# Reading a minibinder's interface, mutant by mutant

The starting design is a 63-residue minibinder that lays its first strand alongside a target strand and rests its helix against a target helix. The target is a xylose isomerase-like TIM barrel domain-containing protein from Gammaproteobacteria.

Target sequence: MPEPHRRLDQSRPGRYPRRGRGDREYGGPGHQPGWRFEHLAEIIEQVDDKSRVGVCIDTCHAFAAGYDLRTPEACTATLDEFGKVVGFDYLRGMHLNDAKSEFASRVDRHHSLGRGNIGLDAFTTIMRDPRIDEIPLVLETIEPEIWAEEIAWLRAQAANE

Starting binder: MKYKGIGPTIEIIGTKEQAEQFIKIAERVLPNYDLRIGRKDFYPLEEDEEDSLVSIRIENPIN

A model of the two together, with the target as the first chain:
């Protein structure tokens, strides 16, 4: 069932008045990514009762933030990094979406599985990773007429190795 | 122009005080990020149950 509105009052005075100075980017091969897994870990570290905390990751959002998924090896490395930095005990859900947007673009544009810039190998890798077996996986892809095919394909990936 | 990337969601289920603490922690860790904060209160099924859910979505900063 869809949840009611999630928006709450944003009147806190913490809005930063001056512009960020992210211009000293560490660009490895590109721009500094947006959010990082370390941000989640820092929040979790400070929570007293960590048993009540959970995280949801969207594949398109992670790709846009600079976590590569485009090969089985890249996807495994991203999942391994999530496990090392945050831990799969905190992963409570994933949204599976391909991306119209580019790697590390910081732009969130979903696409249907296999029709975007991530590609199908990511989703096969995810469906076969035993660390993800017990969590909800949700599509938010953009072509409703093929959702049944996408779901069937994902289920087939989990069954076939 | 100018799309912000939408990031991950991090959530807590706890007492009202735990929910408020969670929000303050996130704001302290991420002072330069937009945070979309949602809260839902549930009817308790048992007297001891925690009945506040806070969802925080982390968005990229906009330059």
């Amino acid at each position: 069932m869809p949840e009611p509105h999630r928006r709450l009052d944003q009147s806190r005075p913490g809005r930063y008045p001056r512009r960020g100075r992210g211009d000293r980017e560490y660009g490895g091969p590109g721009h500094q990514p947006g959010w990082r897994f370390e941000h989640l870990a820092e929040i979790i570290e400070q929570v007293d009762d960590k048993s009540r905390v959970g995280v949801c990751i969207d594949t398109c959002h992670a790709f846009a933030a600079g976590y590569d998924l485009r090969t089985p090896e890249a996807c495994t490395a991203t999942l391994d990094e999530f496990g090392k930095v945050v831990g799969f005990d905190y992963l409570r859900g994933m949204h599976l979406n391909d991306a119209k947007s580019e790697f590390a673009s910081r732009v969130d544009r979903h696409h249907s599985l296999g029709r975007g810039n991530i590609g199908l190998d990511a989703f096969t890798t995810i469906m076969r990773d035993p660390r993800i077996d017990e969590i909800p996986l949700v599509l938010e892809t953009i072509e409703p007429e093929i959702w049944a095919e996408e779901i069937a394909w994902l289920r087939a990936q989990a069954a076939n190795e | 122009m100018k799309y912000k990337g939408i990031g991950p969601t991090i959530e807590i289920i706890g007492t009202k005080e735990q929910a408020e603490q969670f929000i303050k922690i996130a704001e302290r860790v991420l002072p330069n990020y937009d945070l979309r904060i949602g809260r839902k209160d549930f009817y308790p099924l048992e007297e001891d149950e925690e009945d506040s859910l806070v969802s925080i979505r982390i968005e990229n900063p906009i330059n």

Every structure and binding effect here is computed, and none has been measured.

Binder T9, E11 and I13 make backbone hydrogen bonds with target C56, G54 and R52. Binder I10, F22 and I25 share a hydrophobic patch around target I43, V47 and V53, while binder I6 leans on target H61 and D108. Each mutant is compared with the parent, meaning the best design so far.

## The periphery and the paired strand

What is the verdict on E20K with E50I? The prediction is neutral. The charge reversal in the binder's helix has no lasting partner, and loop position 50 gives up only a glancing touch with target R52. Neither mutation is kept.

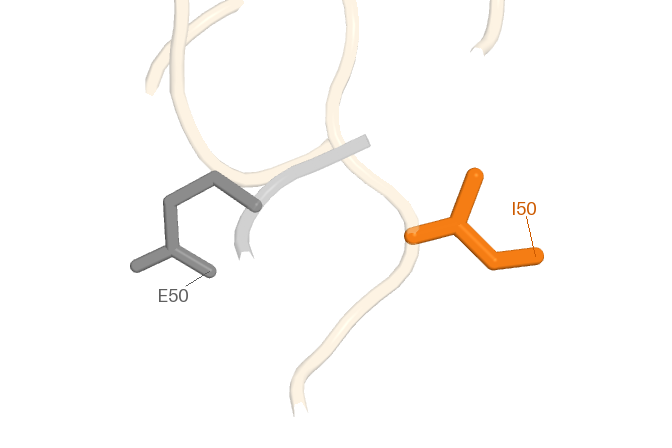
E50I, with the old side chain gray and the new one orange; target residues, blue in other close-ups, are too distant to appear. Throughout, dashed lines are the polar contacts of just the one model drawn; only those that persist from model to model count as bonds in the text.

Does E11M make a better binder? No, predicted binding is no different, and the parent stays. Methionine adds packing against target G54 and preserves the strand's backbone bond there, which needs no particular side chain.

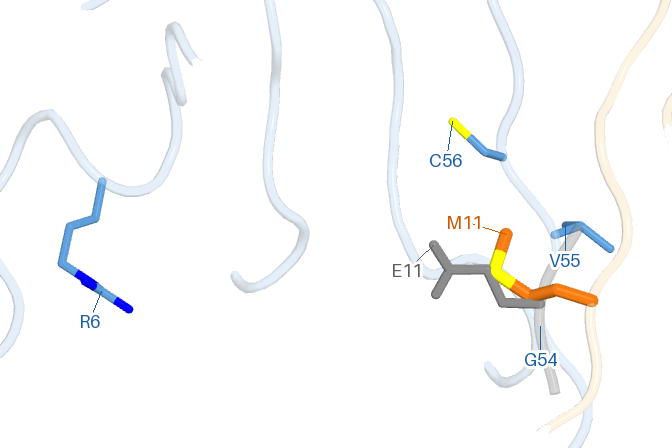
E11M beside target R6, G54, V55 and C56.

If only improvements are worth making, does L35A with E50D qualify? It doesn't, as modelled binding is flat. Both binder positions lie in loops, and shortening them directly costs only the faint contact between position 50 and target R52.

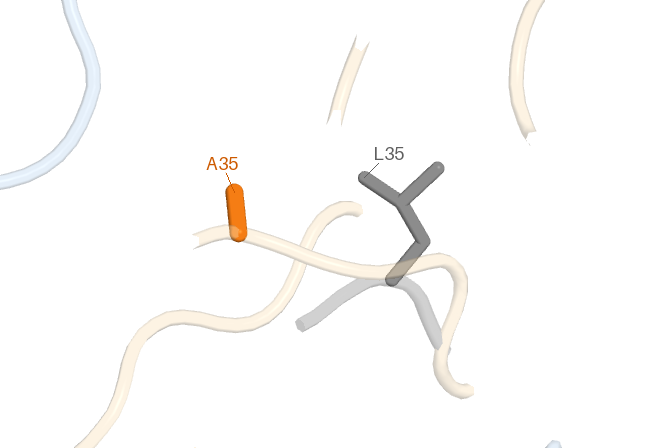
L35A, with no target residue near enough to show.

## The helix and the hydrophobic patch

Is the I25V, L35K mutant better than its parent? No, it is predicted to bind more poorly and is dropped. On the binder's helix, valine still meets target I43 and Q46 but no longer reaches V47, while position 35 remains out of steady contact. Thinner coverage of the patch is a plausible cause, though the lysine may contribute.

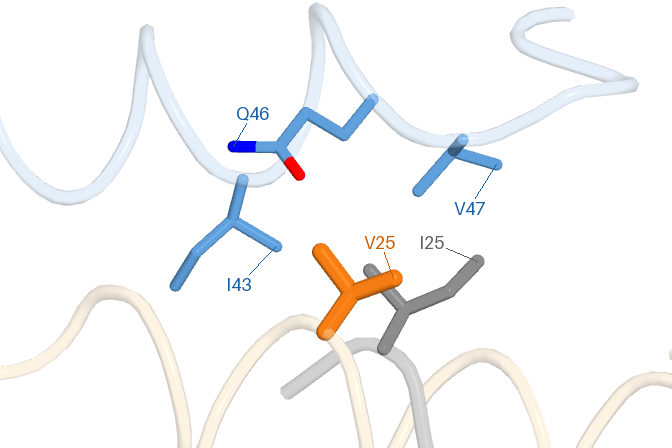
I25V facing target I43, Q46 and V47.

Where does E11K with V29N belong: stronger, weaker or unchanged? Predicted binding is weaker, so the parent stands. Binder K11 retains the backbone bond to target G54. Helix position 29 trades packing against target E42 and I43 for a hydrogen bond to Q46. A polar amide may replace that packing poorly, but neither mutation is tested alone.

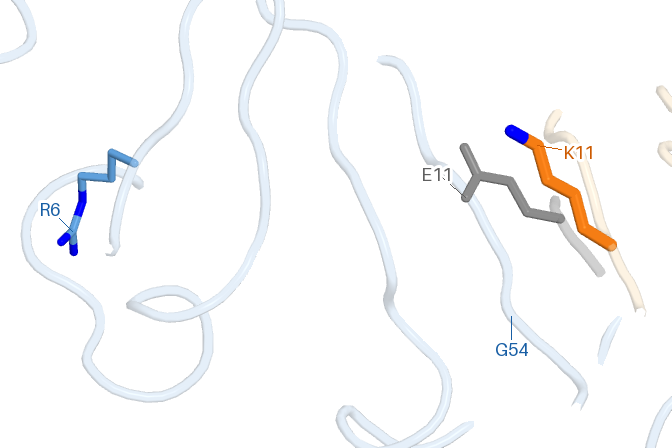
E11K near target R6 and G54.

What affinity change is expected from I10Y? None to speak of, and isoleucine stays. The larger ring on the binder's strand keeps target L40 and I43 and exchanges I44 and V53 for V55. The patch seems to accommodate it through a shift in pose, without net benefit.

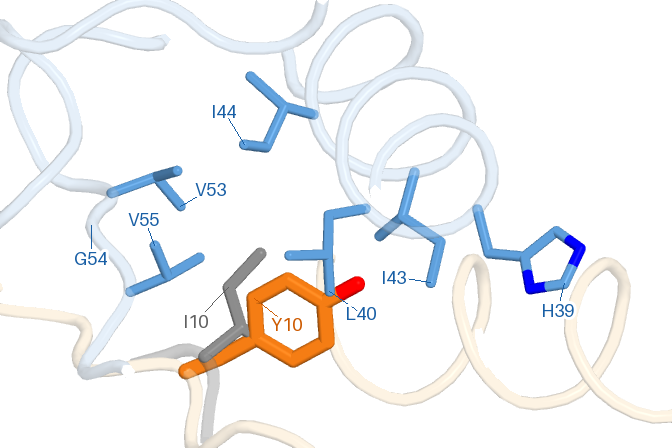
I10Y among target H39, L40, I43, I44, V53, G54 and V55.

How should Q18R with E27Y be judged? The computed effect is neutral, and neither helix mutation is retained. Arginine turns a marginal contact with target D49 into a salt bridge, while binder position 27 finds no steady partner. Pairing charges costs them some hydration, which may offset the attraction.

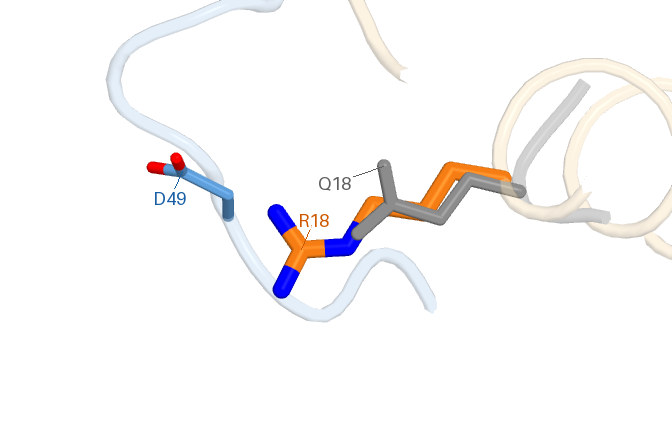
Q18R beside target D49.

## The first strand and its surroundings

Does T9I with D51N improve the binder? Yes, predicted binding improves, and this mutant becomes the parent. Binder position 9 keeps its backbone bond to target C56, and loop position 51 has no stable contact before or after. The contacts do not explain the gain. Isoleucine suits a strand and asparagine removes a charge, but neither can be credited separately.

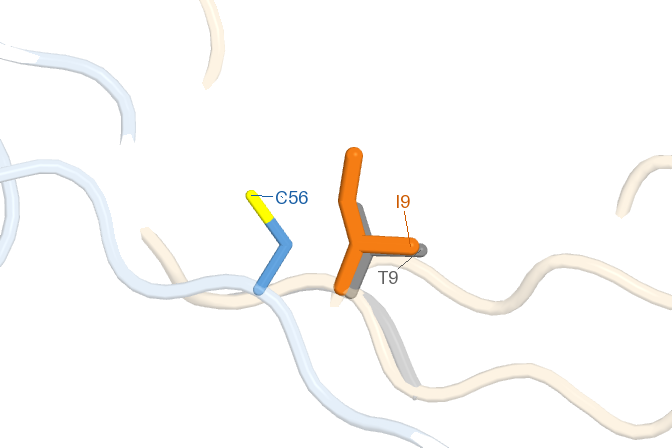
T9I next to target C56.

Does I6Y with F22W earn a place on a tight budget? No, predicted binding falls sharply. On the binder's strand, position 6 leaves target D108 and packs against W35, H61 and A65. On its helix, tryptophan adds target I44 to the I43, V47 and V53 that phenylalanine touches. Meanwhile, binder I10 loses target I44, V53 and V55, suggesting that the added bulk displaces the strand from the patch.

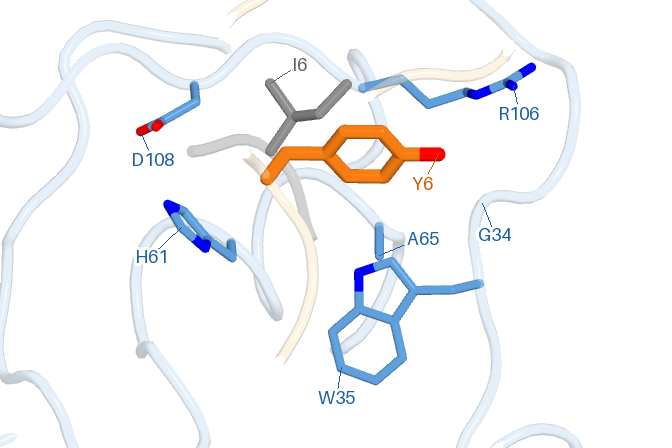
I6Y among target G34, W35, H61, A65, R106 and D108.

Does the K2E, R28S mutant outdo the parent? No, their modelled binding is on par, so the parent remains. Binder loop residue E2 gains a salt bridge to target R109, while helix position 28 loses its hydrogen bond to target Q46. These effects may cancel, or both may be small.

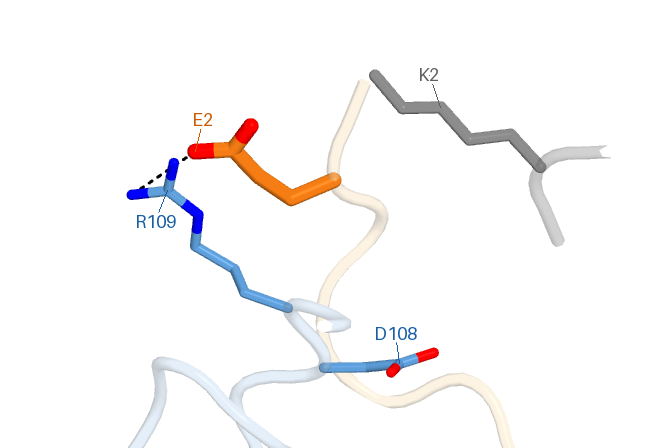
K2E near target D108 and R109.

## The helix face and the acidic loop

Is A26E with E50D stronger, weaker or the same? It is predicted to be far weaker and is discarded. Binder position 26 still meets target I43, but now brings a carboxylate to a hydrophobic surface. The shorter loop residue D50 loses both packing and a salt bridge with target R52. Either change could be costly.

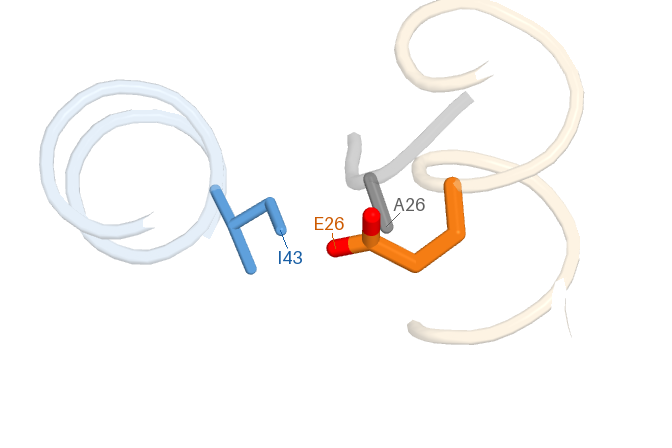
A26E against target I43.

What happens to expected affinity with E50D alone? Hardly anything, and the parent stays. Here aspartate loses the packing but holds the salt bridge to target R52. This points to A26E, alone or in combination, as the source of the preceding drop, probably because burying a charge is unfavorable.

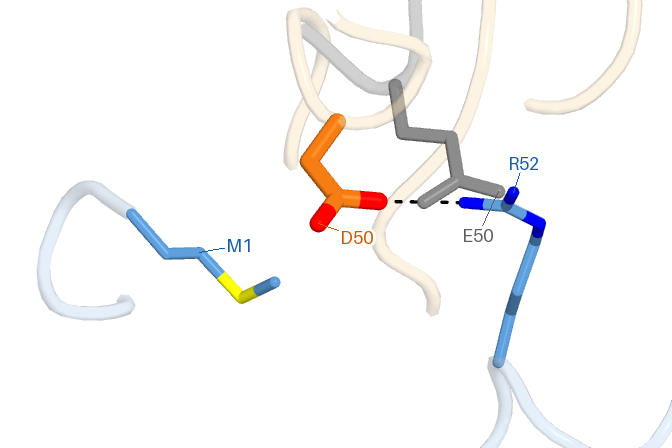
E50D with target M1 and R52.

## The binder's C-terminal segment

What is the verdict on N60Q? It is predicted to be beneficial and joins the parent. In the binder's third strand, asparagine touches target R106 and bonds to its backbone. Glutamine, one methylene longer, instead packs against target G34 and W35, hydrogen bonding to both the backbone and side chain of W35.

That reach probably helps, as may the accompanying shift in pose. Binder L35 now meets target W35 and binder Y33 bonds to target E42, although binder E50 loses target R52.

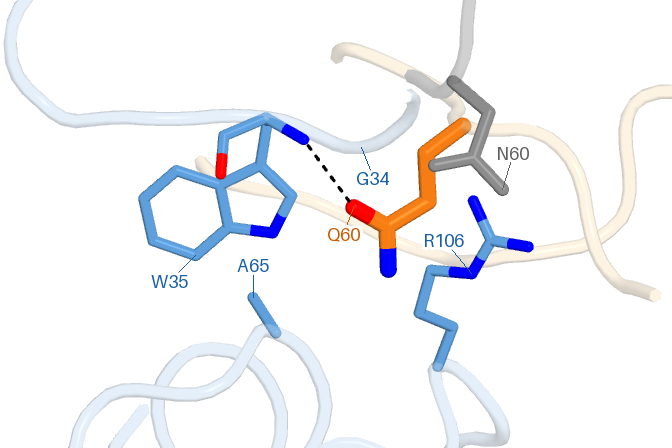
N60Q among target G34, W35, A65 and R106.

Does I62V make a better binder? No, computed binding is about the same, and it is not adopted. Valine in the binder's tail rests against target R106, which isoleucine only grazes, but this contact appears to add little.

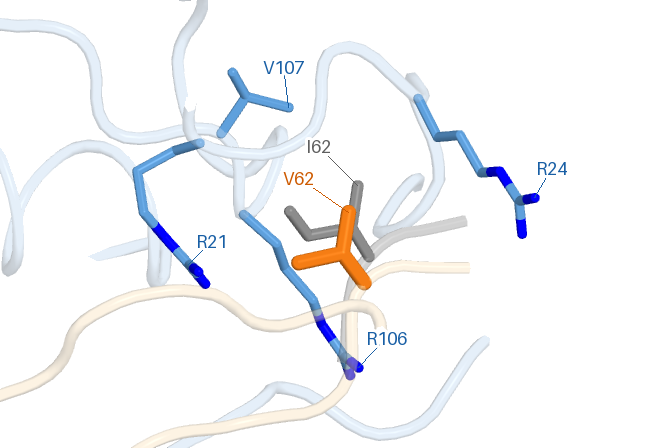
I62V near target R21, R24, R106 and V107.

## Side chains of the strand and helix

If a mutant must improve binding to qualify, does I6L with E11Q? It doesn't, as predicted binding drops steeply. Leucine touches the same target H61 and D108 as isoleucine. Glutamine keeps the contacts with target G54 but lacks the hydrogen bond that binder E11 makes to target Y16 in this parent. Binder Y33 also loses target E42. The lost bonds or leucine's lower strand preference could matter, but the mutations are not separated.

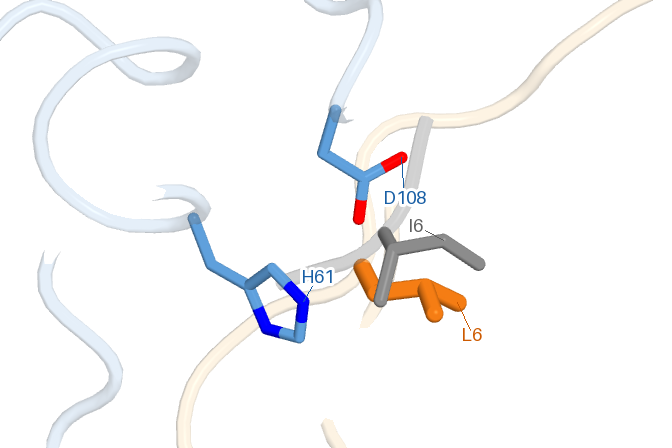
I6L against target H61 and D108.

Is the F22I, L30H mutant better than the parent? No, it is predicted to be a much poorer binder and is set aside. On the binder's helix, F22 lightly touches target I43, V47 and V53, whereas isoleucine settles against V47 alone. The more polar histidine at position 30 leaves target I43 for H39, and binder I10 loses target V53 and V55. Together, the mutations seem to loosen the hydrophobic cluster.

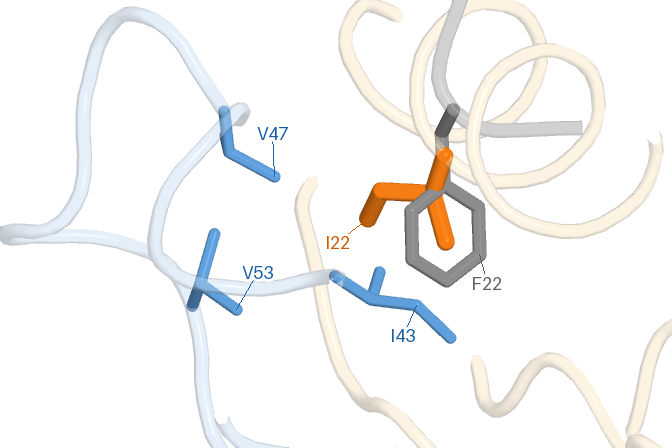
F22I facing target I43, V47 and V53.

## The whole interface

The best design carries T9I, D51N and N60Q. It is predicted to bind far better than the start, with a confidently modelled interface.

Final binder: MKYKGIGPIIEIIGTKEQAEQFIKIAERVLPNYDLRIGRKDFYPLEEDEENSLVSIRIEQPIN

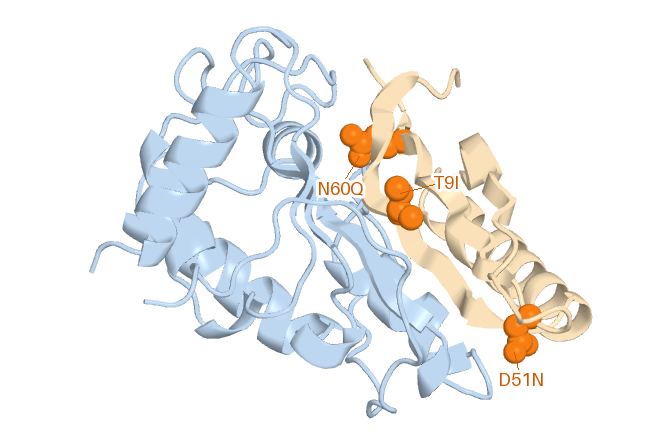
The final complex, with the target pale blue, the binder pale orange and side chains that differ from the start as orange spheres.

The predictions favor a binder strand whose positions 9, 11 and 13 pair with the backbone of target C56, G54 and R52. Beside it, they favor hydrophobic side chains at binder positions 10, 25, 29 and 30, covering target I43 and its neighbors, with a small residue at binder position 26. Glutamine at binder position 60 supplies the reach and hydrogen bonding to engage target W35.

They argue against a charge at binder position 26. With less certainty, since those mutations come only in pairs, they also disfavor replacing binder I6 or F22, shortening I25, or making positions 29 and 30 polar. Mutants adding salt bridges to target D49 or R109 bring no predicted gain, so the modelled priorities are the paired strand, the covered hydrophobic patch and the contact with target W35.